# Editing a nanobody against the flagellar chaperone FliS

## The starting design

The starting design was a 116-residue nanobody (VHH) modelled against a helical face of FliS, a flagellar secretion chaperone from Gammaproteobacteria. All structures and changes in binding described here came from computer prediction, and none was measured at the bench.

Target sequence: MTNSGSSAMHEYQQVNLRHVVEGATPHRLVQLMMERVLAKIAIARGHMERQAIAEKGKHIGDAISIINGLQVSLNHKANSELCGNFDALYDYMARRLLEGNLRDDDSMLLEVADLMRQVKEAWDAIGDEVATAQPAAVTA

Starting nanobody: EVQLVESGGGQVETGGSLRLSCQASGSTSSIALMAWFRQRPGKEREFVATIIIFFGTTTYGSSVKGRFTISRDNAKSTVYLQMNSLKPEDTAVYYCYAYYGRSESWGQGTQVTVSS

The predicted pose of the binder on its target:
Amino acid sequence: MTNSGSSAMHEYQQVNLRHVVEGATPHRLVQLMMERVLAKIAIARGHMERQAIAEKGKHIGDAISIINGLQVSLNHKANSELCGNFDALYDYMARRLLEGNLRDDDSMLLEVADLMRQVKEAWDAIGDEVATAQPAAVTA
Amino acid sequence: EVQLVESGGGQVETGGSLRLSCQASGSTSSIALMAWFRQRPGKEREFVATIIIFFGTTTYGSSVKGRFTISRDNAKSTVYLQMNSLKPEDTAVYYCYAYYGRSESWGQGTQVTVSS
Repeated sequence: MTNSGSSAMHEYQQVNLRHVVEGATPHRLVQLMMERVLAKIAIARGHMERQAIAEKGKHIGDAISIINGLQVSLNHKANSELCGNFDALYDYMARRLLEGNLRDDDSMLLEVADLMRQVKEAWDAIGDEVATAQPAAVTA
Repeated sequence: EVQLVESGGGQVETGGSLRLSCQASGSTSSIALMAWFRQRPGKEREFVATIIIFFGTTTYGSSVKGRFTISRDNAKSTVYLQMNSLKPEDTAVYYCYAYYGRSESWGQGTQVTVSS
């Protein structure tokens, strides 16, 4: 419907502003989104430790919105199988973050952070010239 | 979709080892992630280990890191869990898990019992 699309568009607008300021490439734009997901998870974990339930939920919600933005940026035409795998990983991460927030479970937040770091390491290794969209360039 | 069959569970003494296997069938080329979860007596199902299929990279729960190893044989769509230095608190039903195309599949579970 419009829910995730509206949230993803808002996150795209914020990341686009950073692109203008930093002169970011499409590859760098994705790196910034991944970094922000990791930052939001770290902030939410701090709020969880302090039992600040509303602030925890806000930052986890932000992380999920950024992950949805990563999903909408995938270029399935370039490699539908690989992009399908990344879409599934992002979807899994979003579902686990939502569940970890509901269960107040730090280990689930850590699980997702570790998964995102693995994806980001692979993305960082690809380089700018091959990454017009997420993972299409890996197999193209 | 994806079907998962576990094997390798059983009873073992503290300090012992077991190797669990999980064979995936069906639409296995779409699997993004495979994992092992466990449900200890009276507890909710919890994450044990994950492997991202495309990258081959792995993640572990803090209570099993350094003792358990997840690995794969992509030619057979099989994932393994090598469990070393087993403790009584590792007693649980272990479930194989696959995530693919916004869907998930669970195995039926295999019992691991670690006796003191």

Residues are numbered sequentially along each chain, with no antibody numbering scheme.

The binder's CDR1 and CDR2 covered a largely hydrophobic stretch of the target. In CDR1, A32 lay against target N85 and L89, and L33 against L89, Y92 and L115. In CDR2, I52 met target L89, L115 and Q118, F54 rested on L82, and F55 reached F86, V119 and A122. Binder T57 and T59 both hydrogen-bonded to target Q118.

CDR3 faced a more polar surface. Binder Y97 and Y99 lay against target Y92, with Y99 also hydrogen-bonding to D91 and R95. Binder R102 formed salt bridges with target D87 and D91, and E104 formed one with R95. From the framework, F37 touched target R96, F47 touched E111, and E44 paired with R103.

Each candidate carried a single edit to the incumbent, meaning the best design up to that point, and was compared with it.

## I52→S

When I52→S was introduced in CDR2, the predicted complex with FliS was weaker. Isoleucine had filled the space against target L89, L115 and Q118, whereas serine kept no consistent contact. Binder F55 picked up L89, but T57 lost its hydrogen bond to Q118. A small polar side chain probably left the two leucines poorly covered, and the help from F55 did not make up the difference. The starting design remained the incumbent.

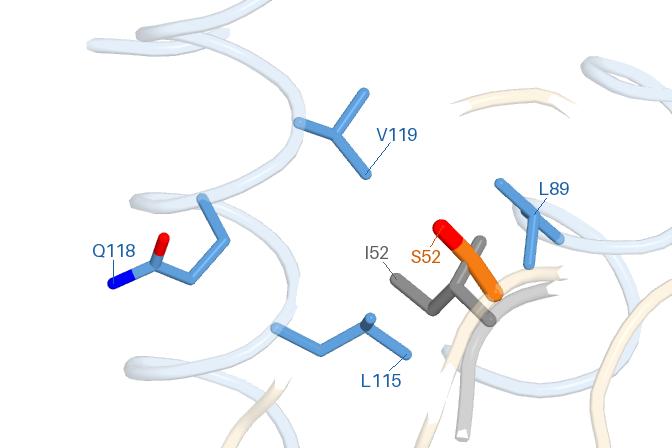
The I52→S edit beside target L89, L115, Q118 and V119, with the old side chain in gray, the new one in orange and target residues in blue. In every panel, a dashed line is a polar contact in that particular model; the description keeps to bonds found in a majority of the models.

## T58→R

Per the model, T58→R probably impaired recognition of the target. This CDR2 threonine had only grazed target Q118, and arginine found no lasting partner. The losses appeared nearby: binder I52 no longer lay against Q118, and T57 lost its hydrogen bond to it. This suggests that a residue with little contact of its own can still help position its neighbours. The edit was dropped.

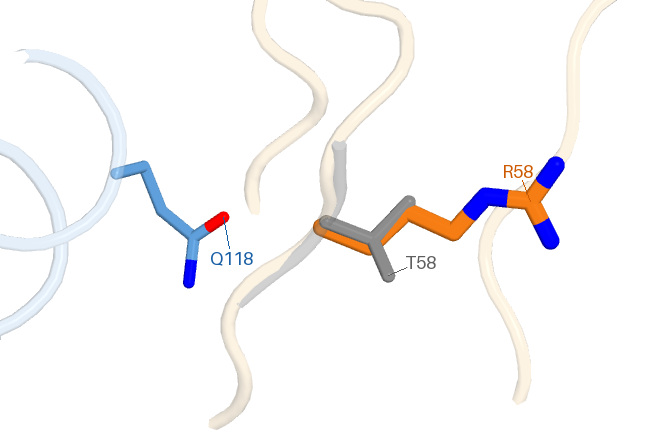
The T58→R edit, shown with target Q118.

## Y97→I

Following Y97→I in CDR3, the binder was expected to hold FliS far less tightly. The tyrosine had rested against target Y92. With isoleucine, the model could not place the nanobody reliably, so there were no new contacts to interpret. A short, branched side chain plausibly lacked the reach and flat surface that a ring offers another ring. Y97 stayed.

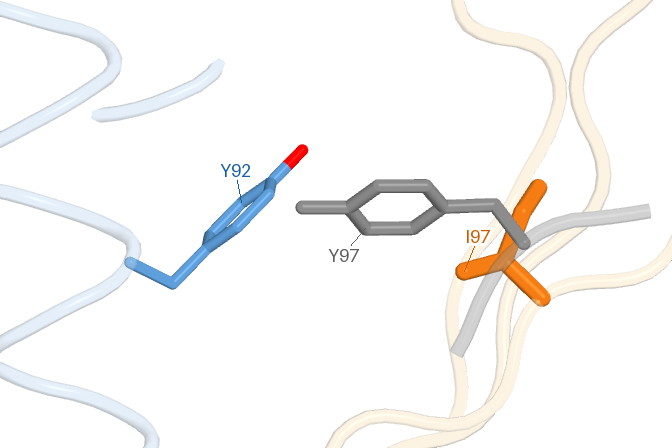
The Y97→I edit beside target Y92.

## I31→T

The I31→T candidate behaved as an improved binder in the prediction. Both side chains at this CDR1 position only brushed target N85. Nearby, binder A32 gained contact with target A88, while L33 lost contact with L89. These small exchanges do not clearly explain the gain. Threonine keeps isoleucine's branched shape but is more polar, which may suit a position at the rim of the interface. This candidate became the incumbent, and T31 was carried forward.

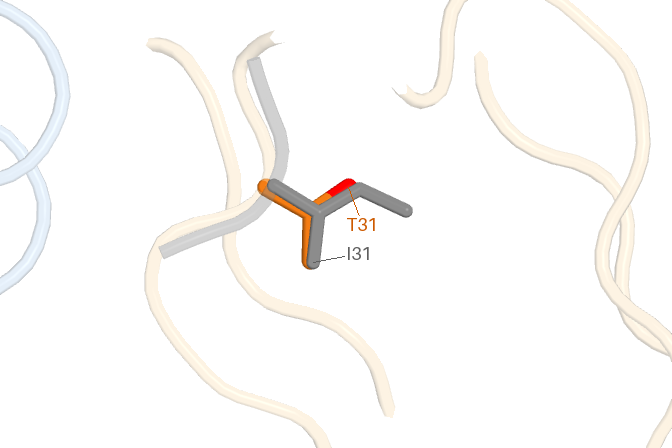
The I31→T edit, with no target residue close enough to be drawn.

## F55→Y

With F55→Y introduced in CDR2, the modelled complex was much weaker. Phenylalanine had sat against target F86, V119 and A122, and the tyrosine candidate yielded no trustworthy docked arrangement. Tyrosine adds only a hydroxyl, but that group needs room and a hydrogen-bond partner, and this nonpolar patch may have offered neither. The incumbent kept F55.

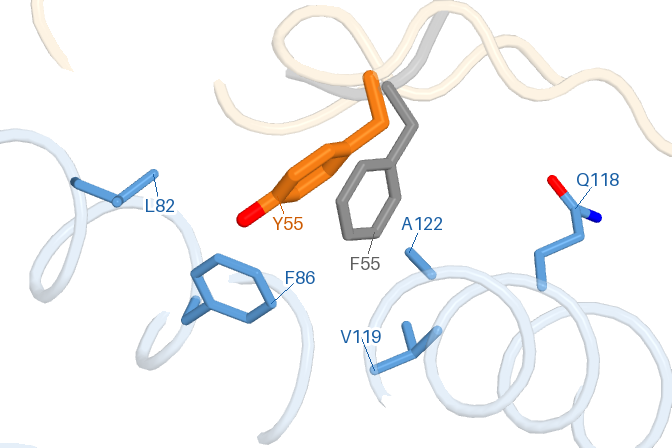
The F55→Y variant laid onto the earlier design's pose, with target L82, F86, Q118, V119 and A122.

## Y99→R

According to the model, Y99→R probably impaired recognition severely. This CDR3 tyrosine had done two jobs, lying across target A88, D91, Y92 and R95 while hydrogen-bonding to D91 and R95. With arginine, the binder's position became uncertain. Arginine could in principle pair with D91, but it would also bring positive charge close to R95 and remove the aromatic ring. Either effect may have contributed, and the edit was not kept.

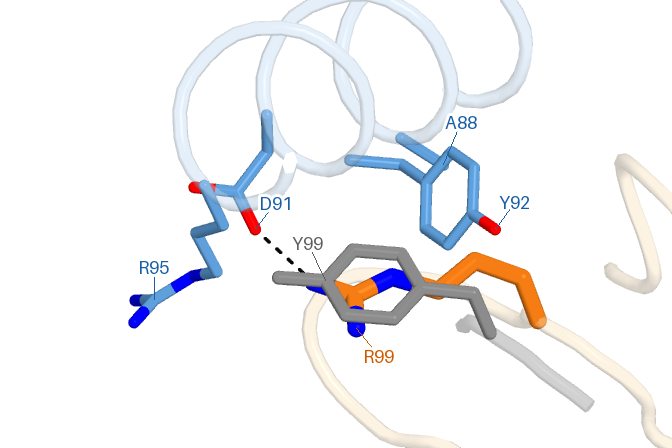
The Y99→R edit among target A88, D91, Y92 and R95.

## I52→T

After I52→T, the binder was predicted to bind FliS far less tightly. Where isoleucine had pressed against target L89, L115 and Q118, threonine only skimmed the leucines. As with serine, binder T57 lost its hydrogen bond to Q118. Branching alone was evidently insufficient, and both results fit a need for nonpolar bulk here. The contacts do not explain why threonine cost more than serine, though the two faced different incumbents. I52 was retained.

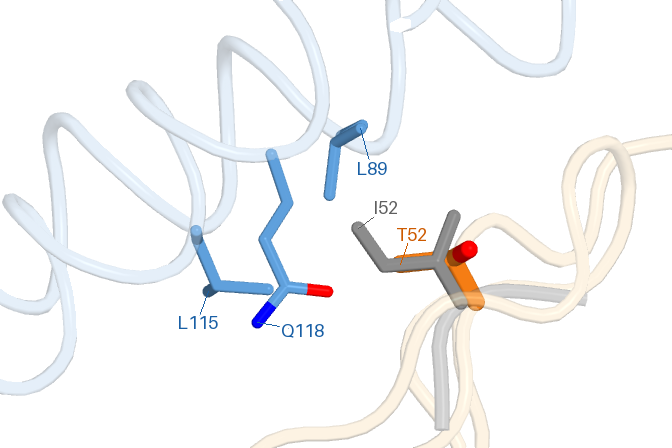
The I52→T edit beside target L89, L115 and Q118.

## F54→M

The F54→M candidate came out of the computation as an improved binder. Phenylalanine at this CDR2 position had leaned on target L82, while methionine lay against N85 and F86 instead. Methionine is hydrophobic but slender and flexible, which probably let it settle where a rigid ring could not, against the same F86 that binder F55 touched. The candidate became the incumbent, now carrying both T31 and M54.

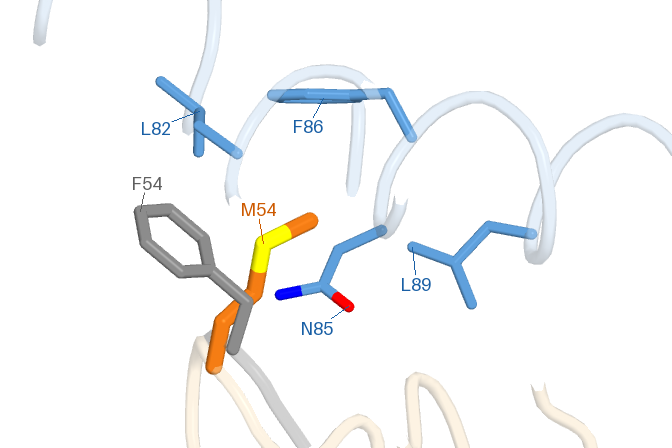
The F54→M edit among target L82, N85, F86 and L89.

## L33→V

When L33→V was introduced in CDR1, the computed complex was far weaker. In the incumbent, leucine touched target L89, Y92 and L115, linking the hydrophobic patch to the tyrosine engaged by CDR3. The valine candidate could not be docked with any certainty. Valine is also nonpolar, but it is a carbon shorter and branches closer to the backbone, so it probably failed to span this space. L33 stayed.

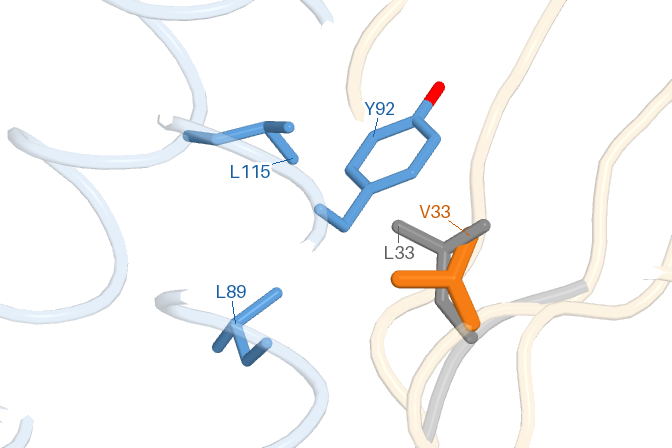
The L33→V edit facing target L89, Y92 and L115.

## F55→K

Per the model, F55→K probably did severe harm to recognition of FliS. The ring that had covered target F86, V119 and A122 was gone, and no dependable binding geometry emerged. Lysine would bring a charge to a patch with no acidic residue to balance it. Together with the tyrosine result, this suggested that the site tolerates polar groups poorly, whether charged or neutral. The incumbent was unchanged.

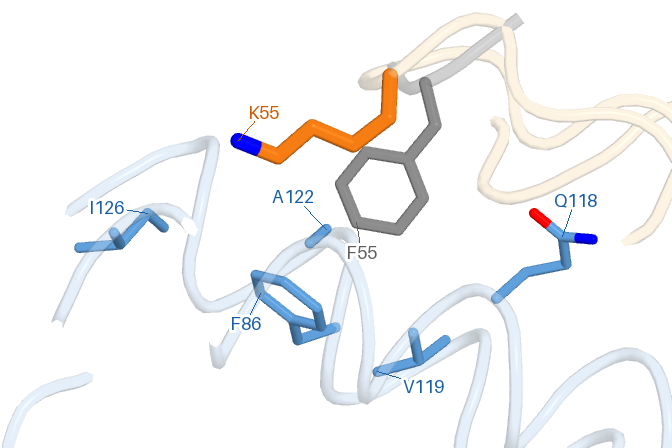
The F55→K edit with target F86, Q118, V119, A122 and I126.

## S29→Q

Following S29→Q in CDR1, the binder was expected to bind about as tightly as the incumbent. Serine had made only glancing contact with target E81, and the longer glutamine formed no persistent contact at all. The position probably lay mostly in solvent, where one neutral polar side chain can stand in for another. With no clear gain, S29 was kept.

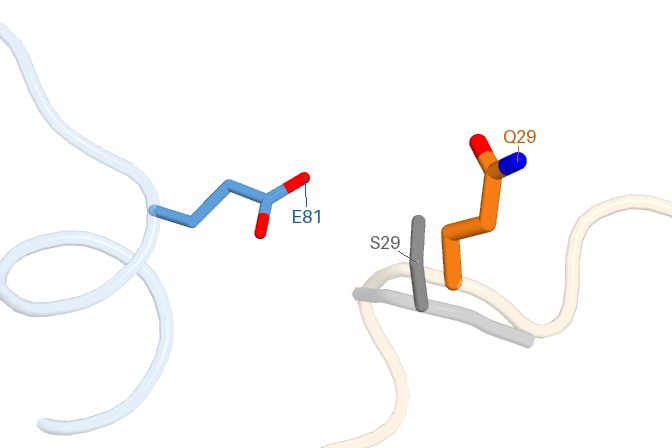
The S29→Q edit near target E81.

## M54→Y

The M54→Y candidate behaved as a badly compromised binder in the model. Tyrosine gave up methionine's contacts with target N85 and F86 and rested on L82, as the original phenylalanine had. Farther away, binder E44 no longer nestled against target R103. Both aromatic residues thus took the same partner and both were predicted to bind less well than methionine, supporting the idea that flexibility helped here. M54 remained.

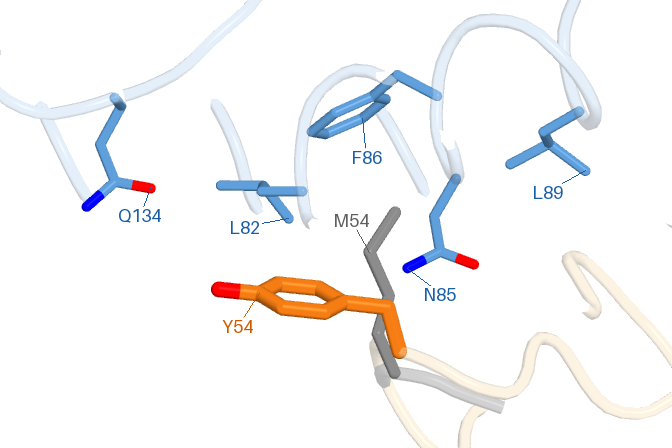
The M54→Y edit with target L82, N85, F86, L89 and Q134.

## T59→I

With T59→I introduced in CDR2, the predicted complex was much weaker. Threonine had lain against target D114 and hydrogen-bonded to Q118, and the isoleucine candidate had no reliable placement. Isoleucine lacks a hydroxyl and would set extra hydrocarbon beside a charged aspartate. The likely lesson is that this part of the site needs a polar partner, even though hydrophobic L115 lies next door. The edit was discarded.

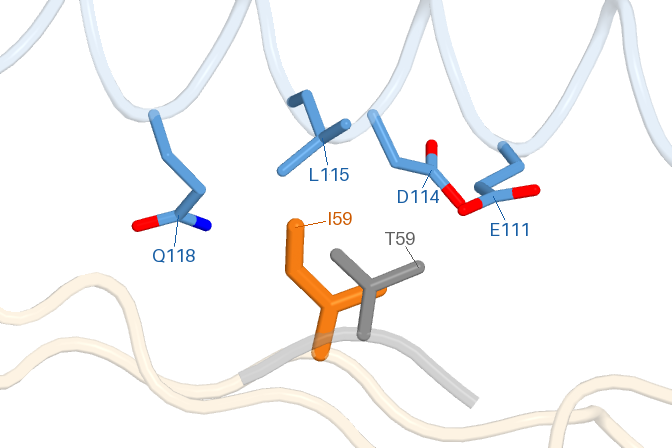
The T59→I edit near target E111, D114, L115 and Q118.

## S29→N

In the model, S29→N probably left recognition of the target intact. Asparagine, like serine, made only a marginal approach to target E81. This agreed with the glutamine result and suggested that the position contributed little, at least among neutral polar residues. The incumbent again kept S29.

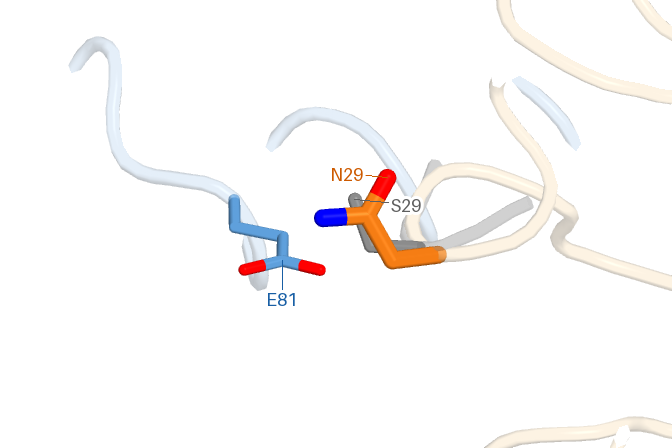
The S29→N edit near target E81.

## R102→Y

Following R102→Y in CDR3, the binder was predicted to hold the target far less tightly. In the incumbent, arginine formed a salt bridge with target D87, lay against D91 and made a backbone hydrogen bond to R95. Tyrosine still touched both aspartates and hydrogen-bonded to D87, but the salt bridge and the bond to R95 were gone. Elsewhere, binder T59 lost its hydrogen bond to Q118, and E44 lost its close fit against R103. A neutral ring was probably a poor substitute for positive charge beside these acidic residues. R102 stayed.

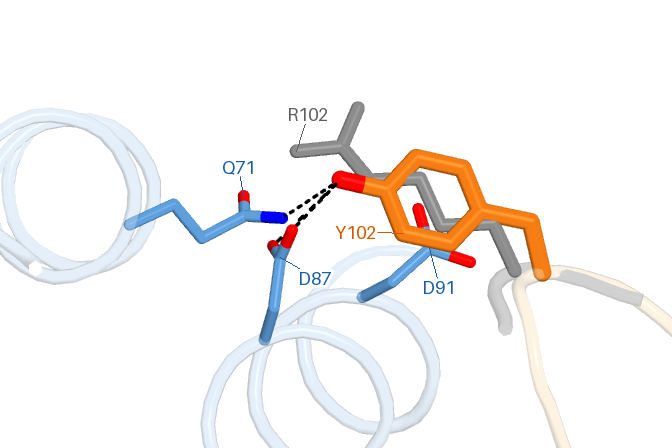
The R102→Y edit with target Q71, D87 and D91.

## I52→L

The I52→L candidate behaved as a compromised binder in the prediction. Leucine touched the same target residues as isoleucine, L89, L115 and Q118, so the contacts alone do not account for the loss. The two side chains are isomers that branch at different carbons. Taken with serine and threonine, this suggests that the site needs isoleucine's particular shape as well as its nonpolar bulk. The incumbent kept I52.

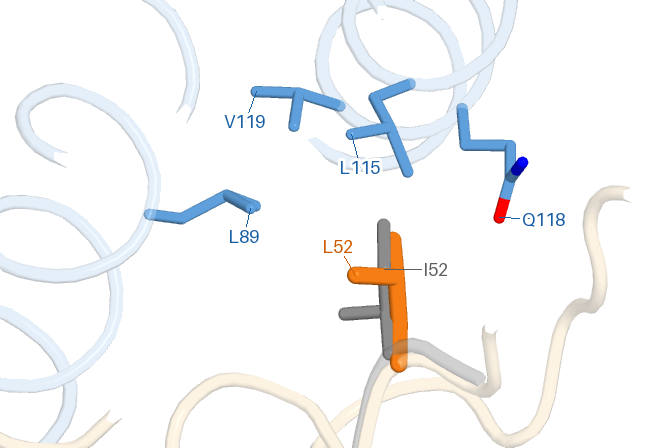
The I52→L edit beside target L89, L115, Q118 and V119.

## The final design

The best design overall carried I31→T and F54→M, each of which had improved the prediction when added. Its modelled interface was a confident one, and it was predicted to bind far better than the starting nanobody.

Final nanobody: EVQLVESGGGQVETGGSLRLSCQASGSTSSTALMAWFRQRPGKEREFVATIIIMFGTTTYGSSVKGRFTISRDNAKSTVYLQMNSLKPEDTAVYYCYAYYGRSESWGQGTQVTVSS

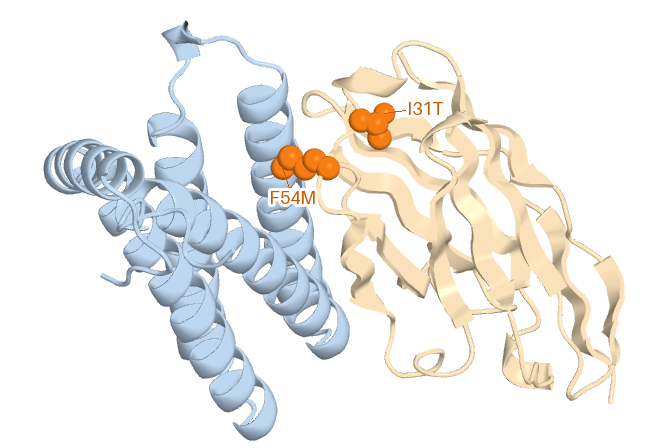
The whole final complex, with the target in pale blue, the binder in pale orange and the side chains that differ from the start as orange spheres.

## What FliS wants from a binder

The predictions favor closely fitted nonpolar side chains over the target's hydrophobic stretch: binder L33 against L89, Y92 and L115, I52 against L89 and L115, and F55 against F86, V119 and A122. Shorter or more polar replacements fared poorly, and even leucine at 52 fell short. At binder position 54, they favor a flexible methionine reaching target N85 and F86 over phenylalanine or tyrosine.

Around that core, they favor binder tyrosines at 97 and 99 against target Y92, with Y99 bonding to D91 and R95, and a positive R102 beside D87 and D91. They also favor keeping the threonines at 57 to 59, which all hydrogen-bonded to target Q118 in the final model, T58 through its backbone. Arginine at 58 or 99 and isoleucine at 59 or 97 are substitutions to avoid.

At the rim, the predictions favor threonine over isoleucine at binder position 31, and show no clear preference among serine, asparagine and glutamine at 29.